# Reading a nanobody interface on cork oak Pds5, one mutant at a time

The target is sister chromatid cohesion protein Pds5 from cork oak (*Quercus suber*), possibly just one domain of it. Pds5 proteins help regulate cohesin, the ring complex that holds sister chromatids together. The binder is a nanobody of 121 residues, numbered straight along its chain.

Target: MTAFDREFEKEIKEAGNTLLNPPPSIDDLLTLLDKVENLLAYVVQEPSKSMQDALLPSVKALITNKLLRHAEMDVKVSVLSCLIEITRIIAPNAPYKDEQMKEIFQLILAAFENVSYVYSLL

Starting nanobody: QVQLVESGGGLVQAGGSLRLSCAASGFTLSNYIEHWYRQAPGKEREWVAAIIGKYWIIHYADSVKGRFTISRDNAKNTVYLQMNSLKPEDTAVYYCNVENRRGSYRSYDYWGQGTQVTVSA

The two are predicted to dock like this:
Amino acid sequence: MTAFDREFEKEIKEAGNTLLNPPPSIDDLLTLLDKVENLLAYVVQEPSKSMQDALLPSVKALITNKLLRHAEMDVKVSVLSCLIEITRIIAPNAPYKDEQMKEIFQLILAAFENVSYVYSLL
Amino acid sequence: QVQLVESGGGLVQAGGSLRLSCAASGFTLSNYIEHWYRQAPGKEREWVAAIIGKYWIIHYADSVKGRFTISRDNAKNTVYLQMNSLKPEDTAVYYCNVENRRGSYRSYDYWGQGTQVTVSA
Repeated sequence: MTAFDREFEKEIKEAGNTLLNPPPSIDDLLTLLDKVENLLAYVVQEPSKSMQDALLPSVKALITNKLLRHAEMDVKVSVLSCLIEITRIIAPNAPYKDEQMKEIFQLILAAFENVSYVYSLL
Repeated sequence: QVQLVESGGGLVQAGGSLRLSCAASGFTLSNYIEHWYRQAPGKEREWVAAIIGKYWIIHYADSVKGRFTISRDNAKNTVYLQMNSLKPEDTAVYYCNVENRRGSYRSYDYWGQGTQVTVSA
């Protein structure tokens, strides 16, 4: 494991811990979620044990009602984007139990339909 | 074809500064991880700094924190390493490296040819 990998894992863990106590500002929360999604995008599948430990705070935080059921649509979409990355990283294992995974997939489908419609101007 | 070209190396006195450049062609840097590595004579290649993705997530090796700054100019498709307060132990060949691990189970990378930095006492 390289010195870069240690710093990367530390960054991921710290960002996840911040998500456990998310900022109240919508803009600050969106900035944090964008950072988390960007970090997760660079985690390869079947991560090492140390990376799995670094991911735990994000895995726990992202399914809390505070985030997953946030009133702001842009926040919900960002949370679901992070959950898509976590699902990729942990495959073929599931990061959550079957009932939670089903609920998450239903939310992704609903949000994708809404986001595509709303963001058609992009 | 994909190419990485380093420049900016040279001889400098301790306490001085140098700016290294790594110009990329054939791909867009903002989609990858860009690294600087260095290798001193008789030593293993060591990681120095990284800049990740479009959000400029930046990391440094402990030995260079506070003295070195990595940055990227997306319009010029170039990554930089600003080296200040240089020490004789910073003497090495500096290499640019571009790594793709984004969204994948397989990574690949490219290396530049290296640029020599020599810091005299």

Structures and binding outcomes here are all computational inferences, not observations.

The modelled site is mostly helical. One stretch runs from A3 to E11, with F4 and F8 as greasy spots among acidic residues such as D5, E7 and E11. A second runs from D34 to Y42 and leads into a loop at V44 and Q45, while E85 and R88 lie on another helix. In the starting pose, the nanobody's I33, A50 and I52 sit around F4, Y55 and I57 reach the second stretch, and CDR3 runs along A41 to Q45, with R101 pairing with D5.

Each mutant below is built on the incumbent, meaning the best design so far, and is compared with it.

## 1. R102V and Y105G

This mutant swaps two CDR3 residues, R102V and Y105G. It is less likely to bind, by the model, so the incumbent stays. Before the swaps, R102 lies against the target's A41 and Y42, and Y105 covers Q45. The mutant's pose is too uncertain to read new contacts from. A plausible reason is lost contact area, since both new side chains are much smaller, but the pair can't be split.

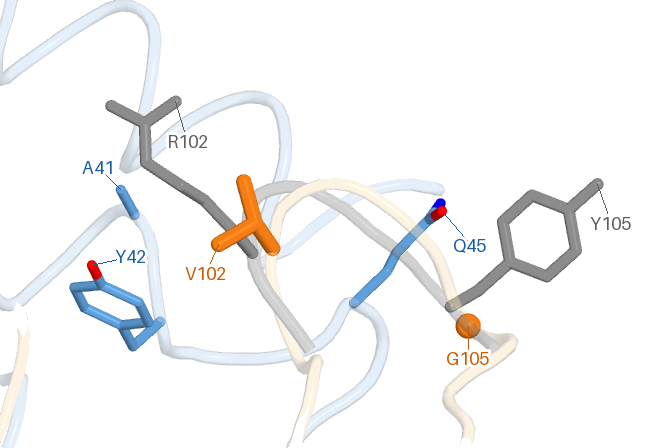
Close-up of R102V and Y105G near target residues A41, Y42 and Q45, with the old side chains gray, the new ones orange and the target blue. Each close-up shows one of several predicted models, with close polar atoms joined by dashes; the text goes by what most predictions agree on, which may be fewer bonds.

## 2. I33T and Y55F

Here the swaps are I33T in CDR1 and Y55F in CDR2. By the model, this mutant is far less likely to bind, and it is dropped. I33 starts out against F4 and Y42, and Y55 against D34 and N38; neither replacement gets a reliable pose. Threonine is more polar than isoleucine, which probably suits the aromatic pair less well. Y55F removes only a hydroxyl, and its share of the loss is unknown.

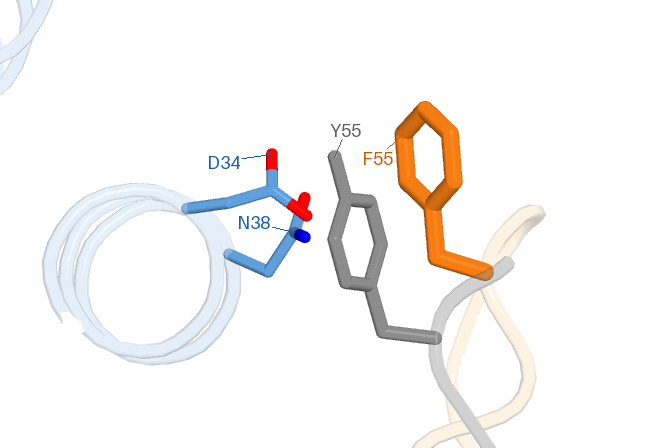
Close-up of Y55F near target residues D34 and N38.

## 3. Y32W and Y105N

Y32W in CDR1 joins Y105N in CDR3. The model calls it a tie: this mutant is about as likely to bind as the incumbent, which is kept. Y32 only grazes the target's Y42, and so does W32. At 105, asparagine still rests on Q45 as tyrosine does. With the contacts this similar, a level result is unsurprising.

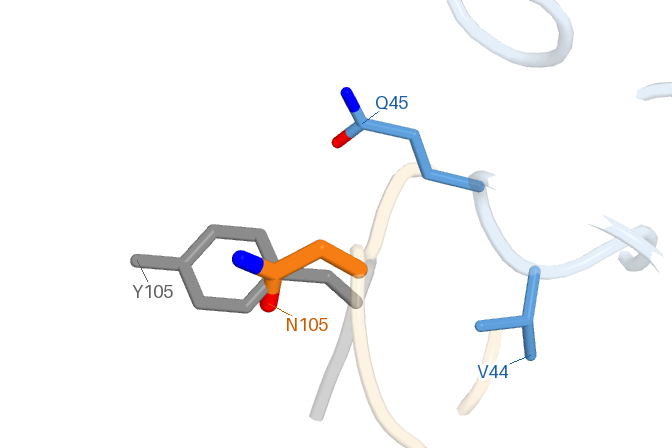
Close-up of Y105N near target residues V44 and Q45.

## 4. G53T and Y55W

Both swaps, G53T and Y55W, fall in CDR2. The mutant is less likely to bind, by the model, and isn't carried forward. G53 makes slight contact with N38 and Y42, while Y55 sits on D34 and N38. No dependable pose shows where the new residues go. Both are bulkier than what they replace, so crowding is a fair guess, though neither swap can be blamed alone.

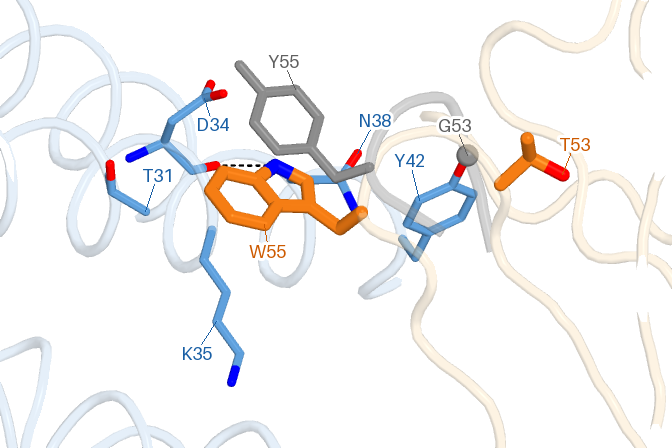
Close-up of G53T and Y55W near target residues T31, D34, K35, N38 and Y42.

## 5. A50K and G53Q

CDR2 changes twice again, with A50K and G53Q. Far less likely to bind, says the model, so the incumbent stands. A50 is a small residue tucked against F4, and G53 lightly touches N38 and Y42. The new pose can't be trusted in detail. Lysine is long and charged, a likely poor replacement for alanine beside a phenylalanine, but G53Q may contribute too.

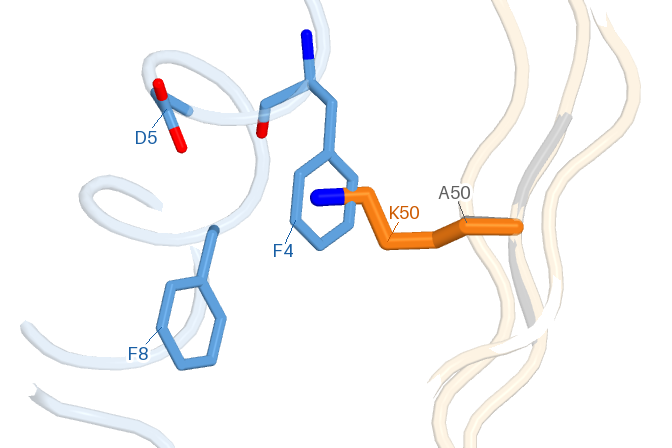
Close-up of A50K, laid onto the earlier design's pose, near target residues F4, D5 and F8.

## 6. G103R

A single CDR3 swap, G103R. This mutant is more likely to bind, by the model, and becomes the incumbent. G103 offers only a backbone-to-backbone hydrogen bond with A41. R103 keeps that bond and adds a side chain that reaches A41, E85 and R88, with a salt bridge to E85. The new opposite-charge pairing probably outweighs having R88, a like charge, nearby. Y105 also gains contact with E46, including a hydrogen bond, while R102 lets go of A41.

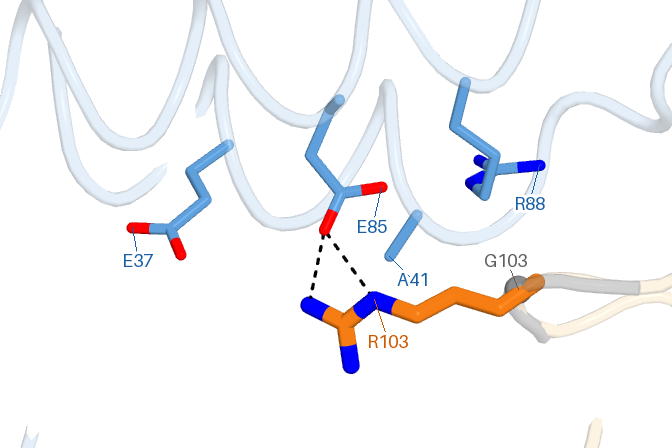
Close-up of G103R near target residues E37, A41, E85 and R88.

## 7. R102F and R106Y

Next come R102F and R106Y, both in CDR3. The pair is more likely to bind, by the model, and both swaps join G103R in the incumbent. R102 now touches only Y42, whereas F102 covers A41 as well. An aromatic ring is a natural partner for that nonpolar and aromatic patch, which may be the reason. Residue 106 just skims V44 before and after, so its contacts offer little explanation, although R106Y isn't tested alone.

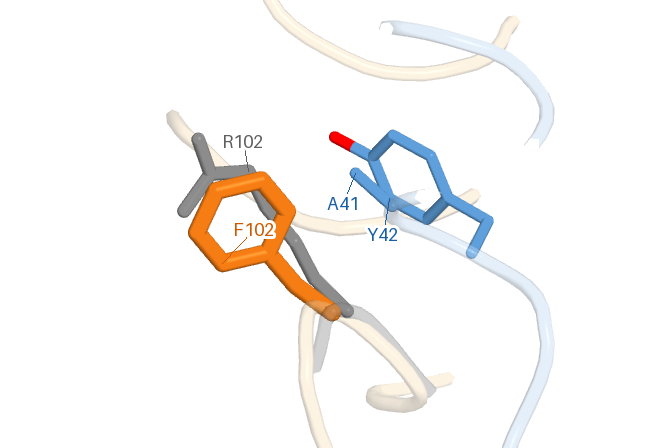
Close-up of R102F near target residues A41 and Y42.

## 8. Y105W

Only CDR3 residue 105 changes, Y105W. The model rates this mutant far less likely to bind, so Y105 remains. In the incumbent, Y105 lies on Q45 and E46 and hydrogen-bonds to E46. Tryptophan is larger and lacks the hydroxyl, so it may fit less well here. The mutant has no well-defined pose to confirm that.

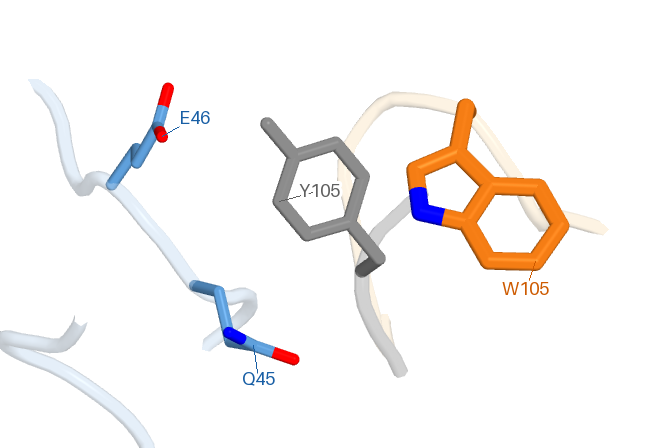
Close-up of Y105W, laid onto the earlier design's pose, near target residues Q45 and E46.

## 9. R103G

This mutant takes position 103 back to glycine, R103G, with the other gained swaps left in place. It is far less likely to bind, by the model, and R103 stays. R103 now forms salt bridges with both E37 and E85, besides its backbone bond to A41 and its contacts with A41, E85 and R88. Glycine has no side chain to do any of the charged work, which is the likely cause. The mutant's own pose is unclear.

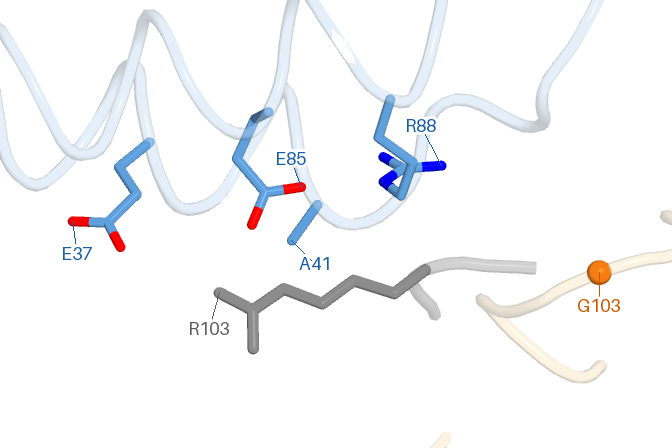
Close-up of R103G, laid onto the earlier design's pose, near target residues E37, A41, E85 and R88.

## 10. Y55N and R101L

Y55N in CDR2 is paired with R101L in CDR3. By the model the mutant is far less likely to bind, and the incumbent holds. Y55 rests on N38; R101 salt-bridges D5 and lies against Y42. Leucine can't pair with an acid, and asparagine is smaller than tyrosine and not aromatic. Either loss could matter, and without a confident pose they can't be ranked.

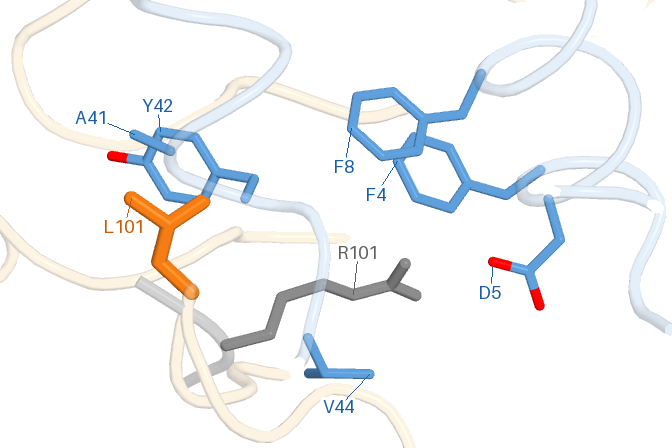
Close-up of R101L, laid onto the earlier design's pose, near target residues F4, D5, F8, A41, Y42 and V44.

## 11. F102L

One CDR3 swap, F102L. There is little to choose between the two: the mutant is about as likely to bind, by the model, and F102 is kept. L102 covers A41 and Y42 just as F102 does, probably because both side chains are greasy and fairly large. Elsewhere, the backbone of N31 gains a hydrogen bond to Y42, while R103 loses its salt bridge with E37.

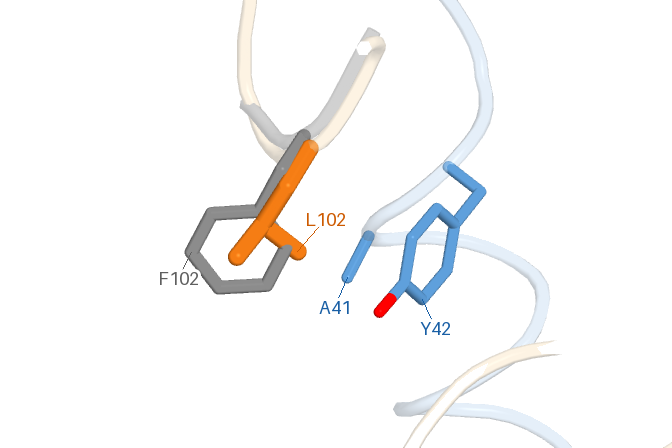
Close-up of F102L near target residues A41 and Y42.

## 12. R101S and R103H

Two CDR3 arginines change together, R101S and R103H. This mutant is far less likely to bind, by the model, and neither swap is kept. R101 pairs with D5, and R103 with E37 and E85. Serine is uncharged and histidine is at most partly charged at neutral pH, so weakened pairing with these acids is the likely reason. The new pose is too poorly defined to divide the blame.

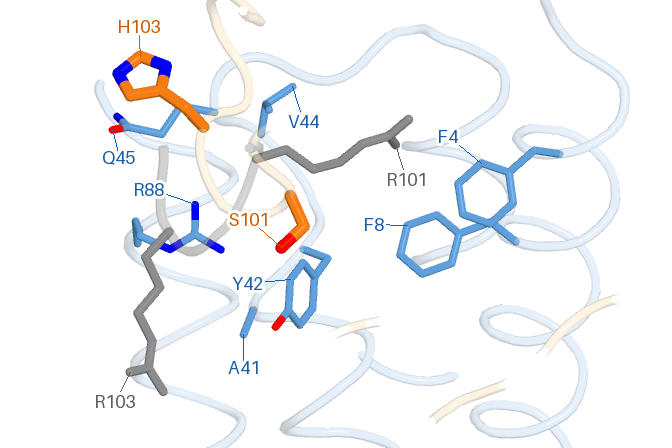
Close-up of R101S and R103H, laid onto the earlier design's pose, near target residues F4, F8, A41, Y42, V44, Q45 and R88.

## 13. F102E and S107T

The swaps are F102E and S107T, both in CDR3. The mutant is less likely to bind, by the model, so F102 and S107 stay. E102 still lies against A41 and Y42, but a charged side chain is probably a poorer match for them than phenylalanine. Residue 107 merely brushes V44 either way. R103 also loses its salt bridge with E37, and Y105 its hydrogen bond to E46. The two swaps aren't separated.

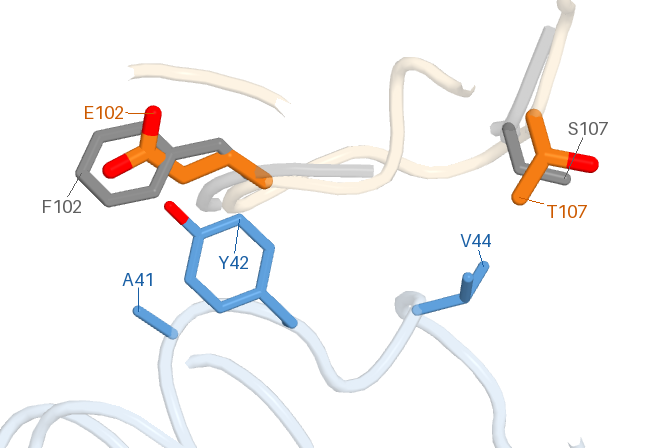
Close-up of F102E and S107T near target residues A41, Y42 and V44.

## 14. S104G and Y105K

Neighbours in CDR3 change here, S104G and Y105K. The mutant is more likely to bind, by the model, and both swaps enter the incumbent. Residue 104 keeps its backbone-to-backbone hydrogen bond with Q45, which doesn't depend on a side chain. K105, though, has only faint contact with V44 and Q45, where Y105 had covered Q45 and E46 and hydrogen-bonded to E46. The listed contacts therefore don't explain the gain, and it can't be assigned to either swap.

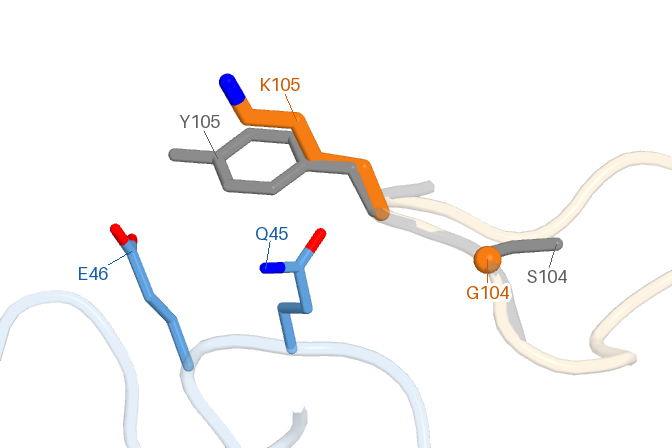
Close-up of S104G and Y105K near target residues Q45 and E46.

## 15. K105T

Position 105 changes alone, K105T. By the model, the mutant is about as likely to bind, so K105 remains. Threonine brushes V44 and Q45 as lightly as lysine does. The positive charge at 105 therefore seems to matter little in this setting.

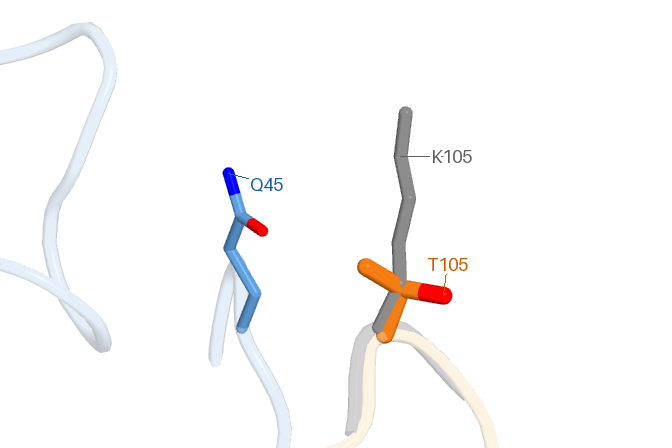
Close-up of K105T near target residue Q45.

## 16. W56G

In CDR2, W56G removes a large aromatic side chain. Even so, the mutant is about as likely to bind, by the model, and the incumbent is unchanged. Neither W56 nor G56 has a lasting contact with the target, which fits the level result. The N31 backbone gains a hydrogen bond to Y42, with no clear benefit.

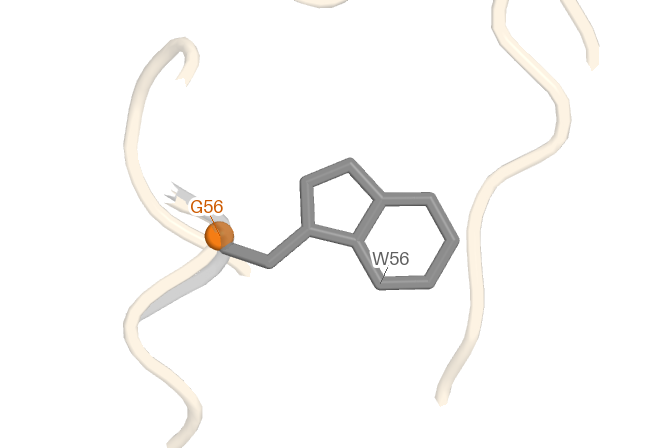
Close-up of W56G, with no target residue close enough to be drawn.

## 17. Y55A and G104Q

Y55A in CDR2 comes with G104Q in CDR3. It is less likely to bind, by the model, and both swaps are dropped. A55 still touches N38, but I57 loses its own contact there. Q104 retains the backbone bond to Q45. Alanine's smaller surface is a reasonable suspect, though this pair alone can't prove it.

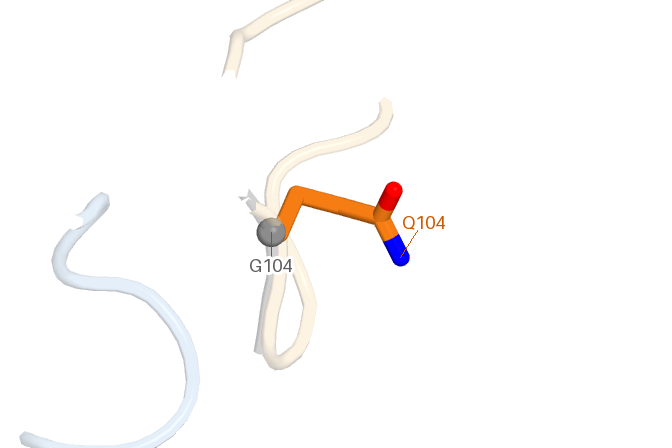
Close-up of G104Q, with no target residue close enough to be drawn.

## 18. Y55A

Now Y55A is tried by itself. This mutant too is less likely to bind, by the model, and Y55 stays. Here A55 has no steady contact with the target, whereas Y55 rests on N38. Losing the large aromatic side chain is thus enough to lower the prediction, whatever G104Q adds in the previous mutant.

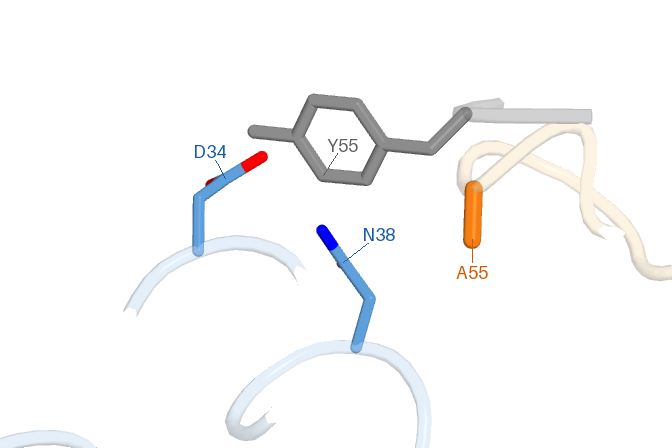
Close-up of Y55A near target residues D34 and N38.

## The best design

The overall best is the S104G and Y105K mutant, which also carries G103R, R102F and R106Y. By the model, it is far more likely to bind than the starting nanobody, though confidence in its predicted interface is only moderate.

Final nanobody: QVQLVESGGGLVQAGGSLRLSCAASGFTLSNYIEHWYRQAPGKEREWVAAIIGKYWIIHYADSVKGRFTISRDNAKNTVYLQMNSLKPEDTAVYYCNVENRFRGKYSYDYWGQGTQVTVSA

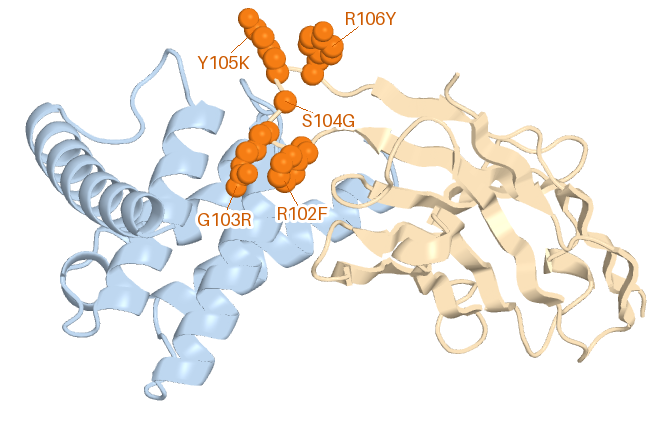
The whole final complex, with the target pale blue, the binder pale orange and the side chains that differ from the start as orange spheres.

## What this target wants from a binder

The predictions favor arginine at 103 most clearly: it improves the design when added alone and costs a lot when removed alone. It answers the acids E37 and E85. Arginine at 101, facing D5, also looks worth keeping, but both of its replacements are tested alongside other swaps.

Position 102 favors a sizeable greasy side chain over A41 and Y42. Phenylalanine and leucine come out level, while valine and glutamate appear only in weaker pairs. Position 55 favors tyrosine against N38; alanine alone is worse, and phenylalanine, tryptophan and asparagine all sit in losing pairs.

Around F4, the safer choice is to keep I33 greasy and A50 small, though the evidence again comes from pairs. H35, W47, I52, I57 and H59 also line the modelled interface, but no mutant tests them.

Position 105 is more forgiving: lysine and threonine are level in the final setting, but tryptophan does badly in an earlier one. W56 appears free to change, at least to glycine. Above all, the predictions advise against giving up the arginines that face acids, putting charge against the greasy patches, or trimming Y55.